# A nanobody against a Myxococcia helix-hairpin-helix protein

A lone valine, set among lysines on a helix, marked the site examined here. The target was a helix-hairpin-helix DNA-binding motif class 1 domain-containing protein from Myxococcia, possibly a single domain of it. Every structure, and every gain, loss or tie, was computed rather than measured.

Target sequence: MQTSYTQITRQFFFIALFLLGMTAPAMAKKSAIKGVININTATPEQLTLLPRVGKKIAARIIKYRVKFKKFKSTTELMKVRGIGKKTFAKMKKNLTTQQPTKFTLAN

Starting nanobody: QVQLQESGGGLVQPGGSLRLSCAASGSIFSKLDIGWYRQAPGKQRELVAAILSDGETNYADSVKGRFTISRDNAKNTVYLQMNSLKPEDTAVYYCTALSLRRFAEYWGQGTQVTVSS

The two are predicted to dock like this:
């Protein structure tokens, strides 16, 4: 009798957390990171952490900064082919041109 | 796959000159955009100079008039001529190559430049 309550409560708690965890990651897909990426210094791998940035767009971002020396502001990212207003809005809180890259992965 | 090898770093007095070389292999060199980045202790890396596949060049404001980037496609090599060196030019200098065909950026291991009395 004593182990029944403990085991059932523990099993239900783990199952509930698992189900909630699975749904939460799918609904939170605006950004893979917490923090900021400096678009003038970031690696291609770091840039691909931004929403809708794959390796093609990452290479275009790097092309922009080598062609024009640097991004003068984060909004200049919208001059890169494949980054429009809607895409920029999803990532702008994670962008900087002035602070070092500093982020953690979002679960 | 692109491999990059830097050379020509060293110790030099203020006002002196160095020439960095970056030899590339493993891809069509003439189609690569080549850059030099530097990183000083405690600072973020910064783009110093770039030479694009079409020959266009760009320089950071801090090095304009003192540094010259050039490429020799026959030797698969990019050069960075650094004149009138200052203590603030002290850094590890990295050669990089951007391939838009492969959507990839390649980095050398870096070469140390030290400008000190």
């Amino acid at each position: 009798m004593q182990t029944s309550y403990t085991q059932i409560t523990r099993q239900f708690f783990f199952i509930a957390l698992f189900l909630l965890g699975m749904t939460a990651p799918a609904m939170a897909k605006k950004s893979a990171i917490k923090g900021v990426i400096n678009i003038n210094t970031a690696t291609p791998e770091q840039l691909t952490l931004l929403p809708r940035v794959g390796k093609k767009i990452a290479a275009r971002i790097i092309k922009y900064r080598v062609k024009f020396k640097k991004f003068k502001s984060t909004t200049e990212l919208m001059k890169v082919r494949g980054i429009g207003k809607k895409t920029f809005a999803k990532m702008k809180k994670n962008l900087t041109t002035q602070q070092p890259t500093k982020f953690t992965l979002a679960n | 796959q692109v491999q990059l090898q830097e050379s020509g770093g060293g110790l030099v007095q203020p006002g002196g000159s160095l020439r960095l070389s970056c030899a590339a292999s493993g891809s069509i060199f003439s189609k690569l955009d080549i850059g030099w980045y530097r990183q000083a202790p405690g600072k973020q890396r910064e783009l110093v100079a770039a030479i694009l596949s079409d020959g266009e060049t760009n320089y950071a404001d801090s090095v304009k008039g003192r540094f010259t980037i050039s490429r020799d496609n026959a030797k698969n090599t990019v050069y960075l001529q650094m004149n009138s060196l200052k203590p603030e030019d002290t850094a590890v200098y990295y050669c990089t190559a951007l391939s838009l065909r492969r959507f990839a950026e390649y980095w050398g291991q870096g070469t140390q430049v030290t400008v000190s009395s």

Numbering runs sequentially along each chain, not by an antibody scheme. All mutations were in the nanobody, and each mutant was compared with the baseline, the best design so far. At the start, the nanobody's CDR3 loop lay along target Lys55 to Lys63, while CDR2 met target Val66 and Lys67.

## Asp33 to Trp

Consider Asp33 to Trp, which was predicted to worsen binding greatly. In CDR1, Asp33 had rested against target Lys63 and formed a salt bridge with it. The mutant had no reliable placement on the target, perhaps because the bulky, neutral indole could not pair with that charge.

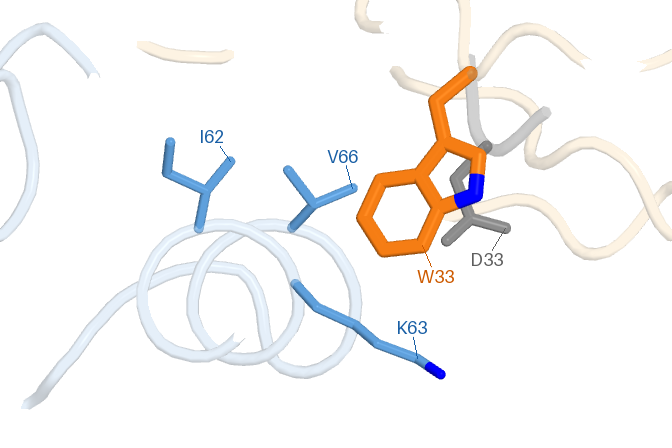
Asp33 to Trp near target Ile62, Lys63 and Val66, with the old side chain gray, the new one orange and target residues blue. Each close-up shows one of several predicted models, with close polar atoms joined by dashes; the discussion ignores those that don't recur across predictions.

## Asp33 to Tyr

When Asp33 to Tyr was introduced, the computed verdict was severe impairment. Again no dependable complex emerged. Tyrosine can form hydrogen bonds, but these apparently could not replace a short carboxylate facing target Lys63.

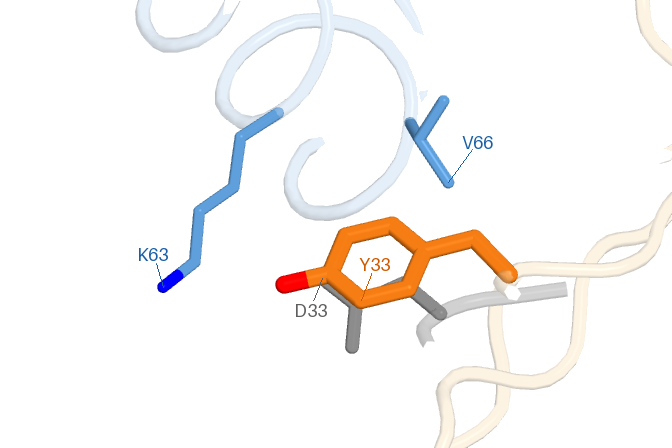
Asp33 to Tyr beside target Lys63 and Val66.

## Tyr59 to Lys and Leu100 to Ile

With Tyr59 to Lys and Leu100 to Ile, predicted binding was comparable. CDR2 position 59 only grazed target Lys69 with either residue, and Ile100 in CDR3 lay against target Ala59 and Lys63 as its isomer had. The nanobody's Glu56 lost its salt bridge to target Lys67 at no evident net cost. Neither mutation was kept.

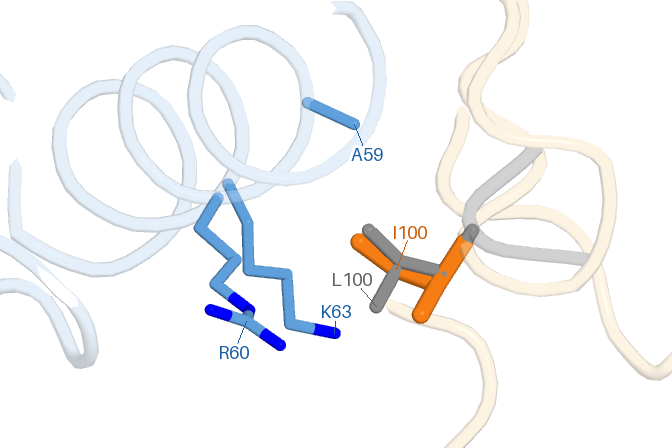
Leu100 to Ile near target Ala59, Arg60 and Lys63.

## Phe103 to Tyr

Consider Phe103 to Tyr, which improved predicted binding. Both CDR3 rings rested on target Lys55, Lys56 and Ala59. A hydroxyl may suit lysine-rich surroundings, but the unchanged contacts did not explain the gain. This mutant became the baseline.

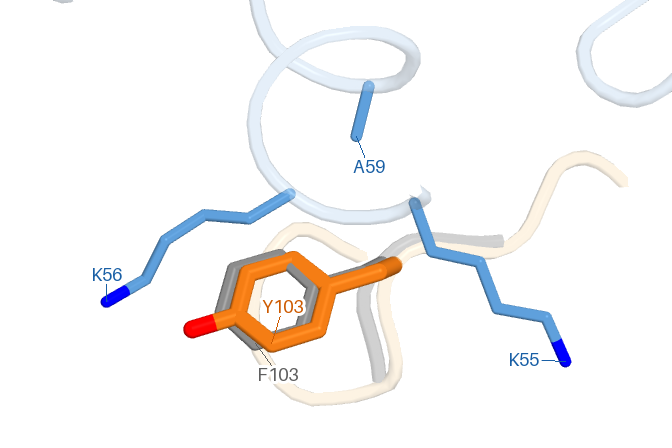
Phe103 to Tyr against target Lys55, Lys56 and Ala59.

## Glu56 to Val and Tyr103 to Arg

When Glu56 to Val and Tyr103 to Arg were introduced, the computed verdict was heavy impairment. The binding arrangement became uncertain. Valine removed the CDR2 acid that had paired with target Lys67, while arginine brought positive charge toward target Lys55 and Lys56. Repulsion was plausible, though neither mutation was tested alone.

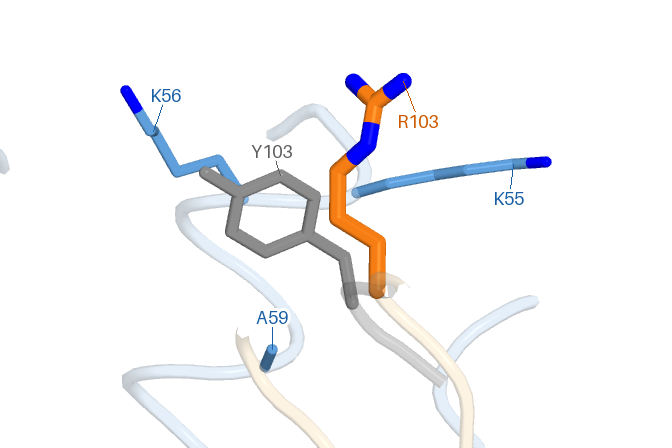
Tyr103 to Arg, overlaid on the earlier pose, near target Lys55, Lys56 and Ala59.

## Leu98 to Tyr

With Leu98 to Tyr, binding was expected to be far poorer. In CDR3, Leu98 had nestled against target Ala59, Ile62 and Lys63, and the mutant could not be placed with confidence. In this baseline's arrangement, the spot may have been too tight for a ring.

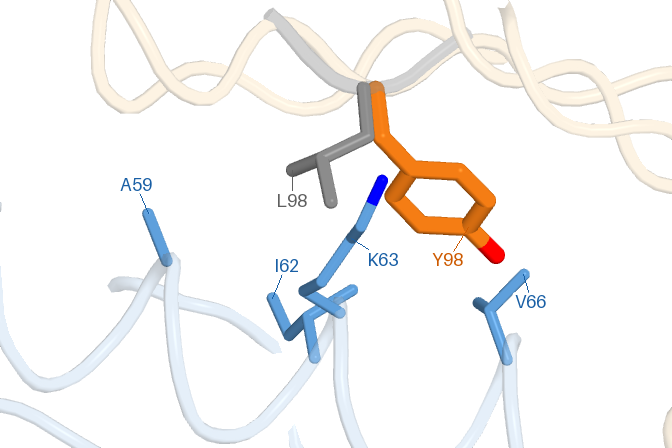
Leu98 to Tyr near target Ala59, Ile62, Lys63 and Val66.

## Leu98 to Asp and Glu105 to Lys

Consider Leu98 to Asp with Glu105 to Lys, which sharply worsened predicted binding. Both CDR3 residues had touched target Ile62, and no convincing complex remained. Aspartate put a charge on a largely nonpolar patch, and lysine added positive charge near an already basic helix. Either could have been responsible.

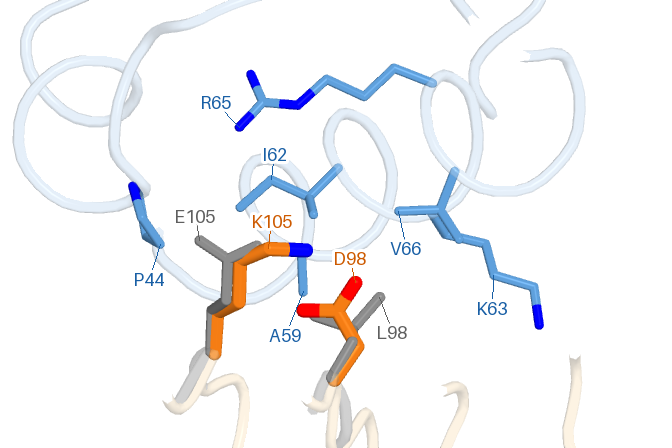
Leu98 to Asp and Glu105 to Lys, overlaid on the earlier pose, near target Pro44, Ala59, Ile62 and Lys63.

## Leu100 to Lys and Tyr103 to Asp

When Leu100 to Lys and Tyr103 to Asp were introduced, the computed verdict was major impairment. Both original side chains had covered target Ala59 and nearby lysines, and the mutant found no trustworthy fit. Lysine's long hydrocarbon stem offers a surface for packing, so trading nonpolar bulk for charges may have sacrificed that contact.

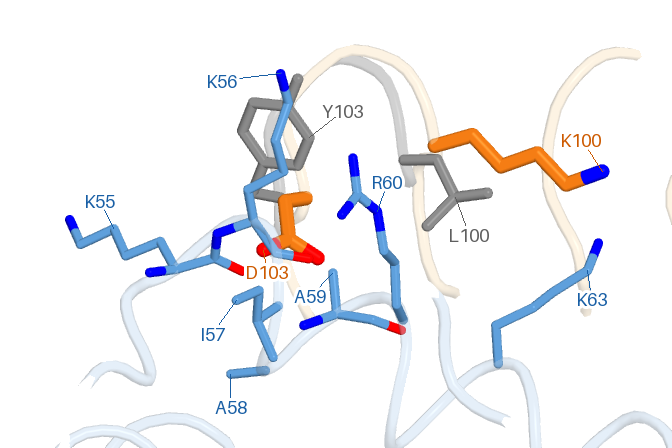
Leu100 to Lys and Tyr103 to Asp, overlaid on the earlier pose, near target Lys55, Lys56, Ala59 and Lys63.

## Leu52 to Asp and Asn58 to Glu

With Leu52 to Asp and Asn58 to Glu, predicted binding was much poorer. In CDR2, Leu52 had leaned on target Lys67, and Asn58 had hydrogen-bonded to the backbone of target Val66. The mutant's position was unresolved. Acids might seem natural beside lysines, but these removed a nonpolar contact and an amide hydrogen-bond donor, either of which may have mattered.

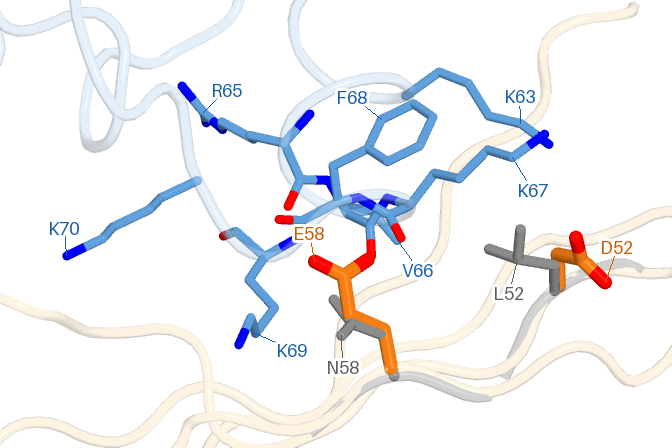
Leu52 to Asp and Asn58 to Glu, overlaid on the earlier pose, near target Val66, Lys67 and Lys69.

## Glu105 to Tyr

Consider Glu105 to Tyr, which was predicted to improve binding greatly. Glutamate had touched target Ile62, whereas tyrosine spanned both Ile62 and Pro44, a nonpolar surface that probably suited a ring better than a charge.

The whole nanobody also shifted. Its framework Tyr37 now met target Thr43 and hydrogen-bonded to Arg65, and its Gln44 moved from target Pro100 to Thr101. Nanobody Asp33 and Leu47 stopped packing against target Lys63 and Val66, respectively. This mutant became the baseline.

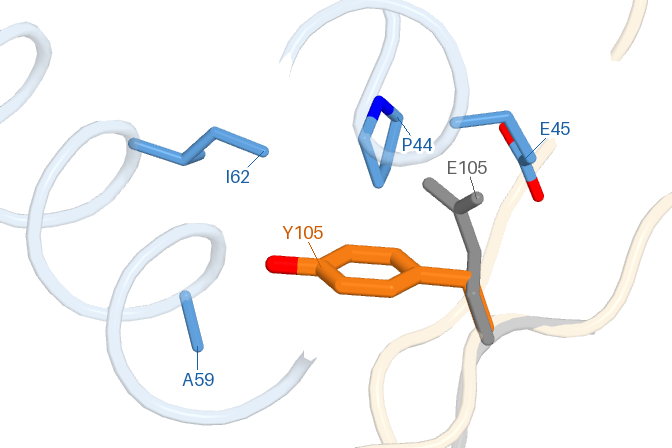
Glu105 to Tyr, with the old nanobody overlaid on the new pose, near target Pro44, Glu45, Ala59 and Ile62.

## Leu52 to Phe

When Leu52 to Phe was introduced, the computed verdict was impairment. Leucine now sat on target Val66, and phenylalanine reached Lys63 and Lys67 as well, but the nanobody moved. Its Leu47 regained target Val66, and its Asn58 bonded to the backbone of target Val66 and Lys67. Meanwhile, the new contacts of nanobody Tyr37 and Gln44 vanished, suggesting that the local gain cost more elsewhere.

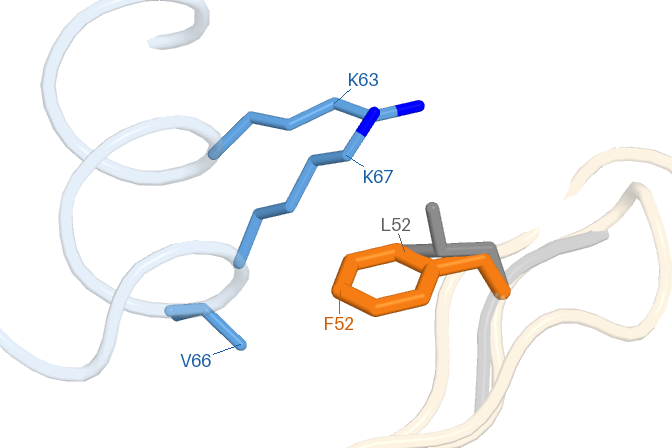
Leu52 to Phe, with the old nanobody overlaid on the new pose, near target Lys63, Val66 and Lys67.

## Thr57 to Ala

With Thr57 to Ala, binding was expected to be comparable. This CDR2 residue hydrogen-bonded to target Lys69 through its own backbone, which alanine did too. The baseline stayed.

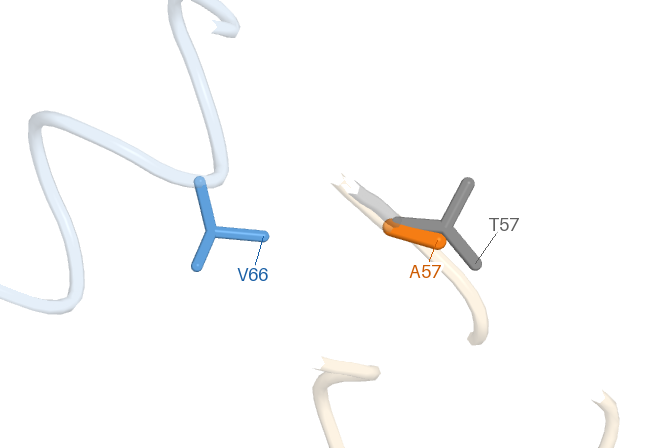
Thr57 to Ala near target Val66.

## Asp33 to Glu and Glu56 to Ile

Consider Asp33 to Glu with Glu56 to Ile, which worsened predicted binding severely. Glu33 kept the charge but lost the salt bridge to target Lys63, suggesting that length mattered too. Ile56 exchanged a salt bridge with target Lys69 for packing against Lys67. New contacts from nanobody Ala50 and Leu52, to target Val66 and Lys67 respectively, did not compensate. The two mutations' effects could not be separated.

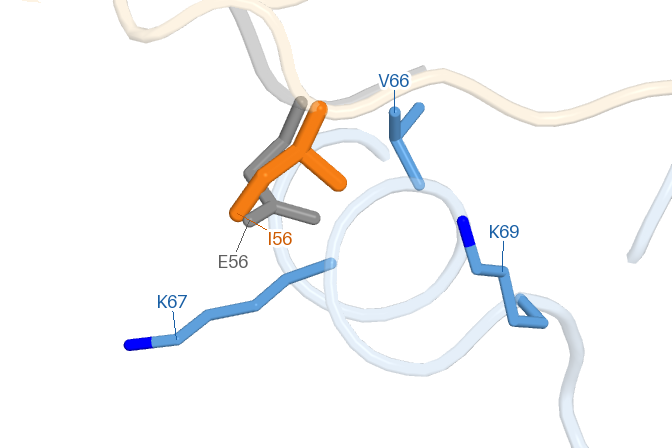
Glu56 to Ile near target Val66, Lys67 and Lys69.

## Leu52 to Ile

When Leu52 to Ile was introduced, the computed verdict was essentially no change. Isoleucine covered target Val66 as leucine had, consistent with a preference for a medium-sized aliphatic side chain. Leucine was retained.

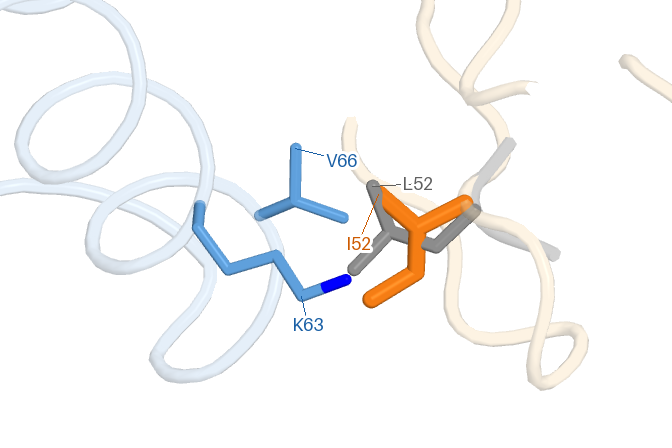
Leu52 to Ile beside target Lys63 and Val66.

## Ile34 to Met and Leu98 to Tyr

With Ile34 to Met and Leu98 to Tyr, predicted binding was better. CDR1 position 34 made no lasting target contact with either residue. Leu98 now only brushed target Ala59, whereas Tyr98 settled against it, and nanobody Tyr103 gave up that contact.

The same tyrosine had been strongly disfavored earlier. The intervening shift may have made room for it, or Met34 may have helped indirectly. Both mutations entered the baseline.

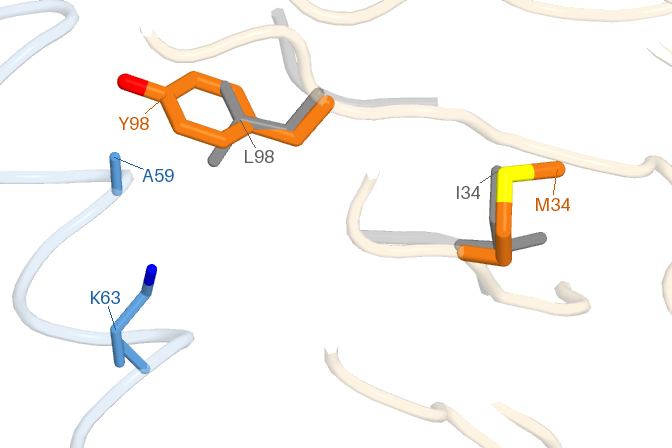
Leu98 to Tyr and Ile34 to Met, with target Ala59 and Lys63.

## Tyr105 to Leu

Consider Tyr105 to Leu, which worsened predicted binding. Tyrosine had spanned target Pro44, Ala59 and Ile62, but leucine reached only Pro44, and nanobody Gln44 lost its hydrogen bond to target Gln46. Extra packing by nanobody Leu100 and Tyr103 along the helix did not make up the difference. The ring's reach seemed to matter beyond simple hydrophobicity.

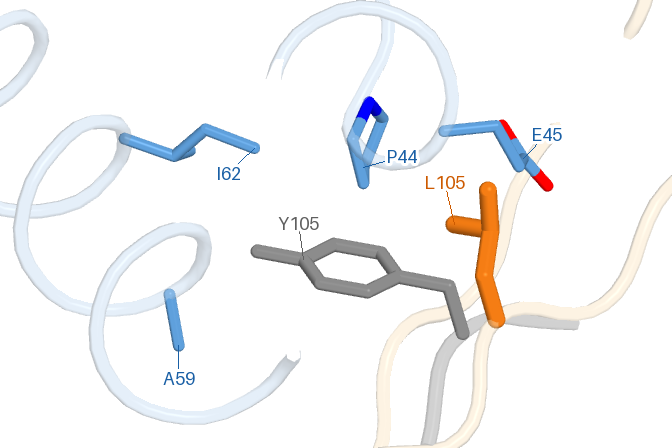
Tyr105 to Leu near target Pro44, Glu45, Ala59 and Ile62.

## Tyr103 to Phe

When Tyr103 to Phe was introduced, the computed verdict was little change. Either ring rested on target Lys56, although nanobody Gln44 lost its bond to target Gln46. The hydroxyl's earlier advantage apparently depended on context. Tyrosine stayed.

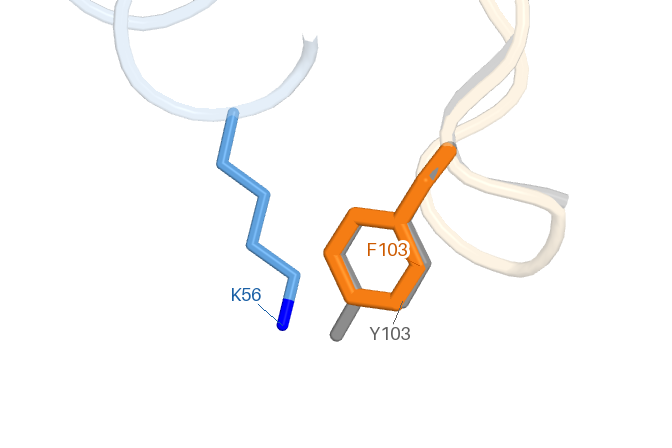
Tyr103 to Phe against target Lys56.

## Thr57 to Ile

With Thr57 to Ile, predicted binding was comparable. As with alanine, the backbone hydrogen bond to target Lys69 survived, so the side chain seemed to matter little. The mutation was not kept.

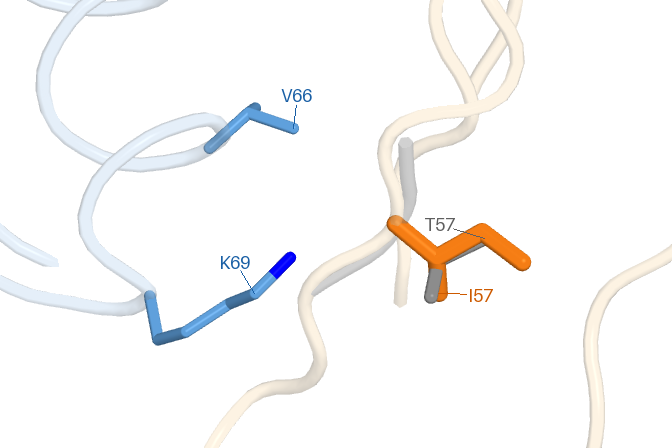
Thr57 to Ile, with the old nanobody overlaid on the new pose, near target Val66 and Lys69.

## Glu56 to Tyr

Consider Glu56 to Tyr, which left predicted binding about the same. Packing against target Lys67 replaced the salt bridge to Lys69, and the baseline stood. That bridge therefore looked dispensable, which hinted, without proving it, that Glu33 had caused the loss when paired with Ile56.

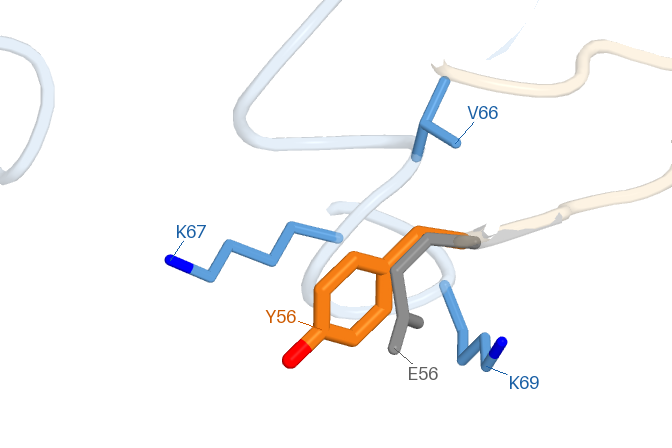
Glu56 to Tyr near target Val66, Lys67 and Lys69.

## The final design

The best design carried Ile34 to Met, Leu98 to Tyr, Phe103 to Tyr and Glu105 to Tyr. Its predicted binding was far better than that of the starting nanobody, and its interface was modelled with confidence.

Final nanobody: QVQLQESGGGLVQPGGSLRLSCAASGSIFSKLDMGWYRQAPGKQRELVAAILSDGETNYADSVKGRFTISRDNAKNTVYLQMNSLKPEDTAVYYCTAYSLRRYAYYWGQGTQVTVSS

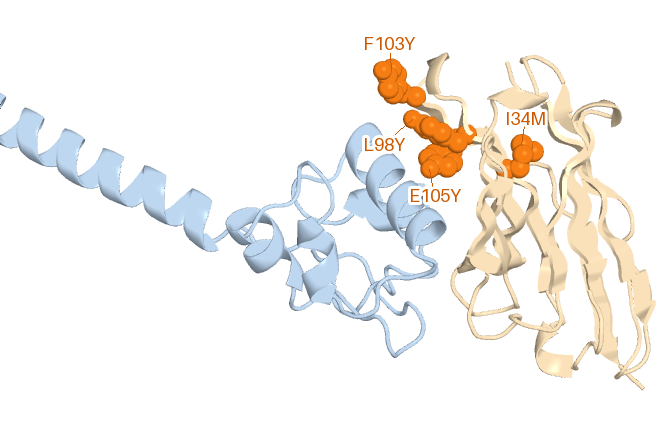
The final complex, with the target pale blue, the nanobody pale orange and the side chains that differ from the start as orange spheres.

## What the target wanted from a binder

The predictions favored aromatic CDR3 side chains: tyrosine at 105 across target Pro44, Ala59 and Ile62, and tyrosine or phenylalanine at 103 against target Lys56. Tyrosine at 98, on target Ala59, was favored only in the shifted arrangement and alongside Met34.

They also favored Asp33 facing target Lys63, and leucine or isoleucine at 52 on target Val66. Nanobody Asn58 hydrogen-bonded to the target's backbone, while framework Tyr37, Gln44, Arg45, Leu47 and Trp107 extended the interface over the stretch from target Thr41 to Gln46. Position 57 tolerated alanine and isoleucine, and position 56 tolerated tyrosine.

The changes to avoid were rings at 33 or 52, a smaller side chain at 105 and, judging from paired mutations, charges in place of nonpolar packing. Although the site was rich in lysines, no mutant with an added acid was predicted to bind better.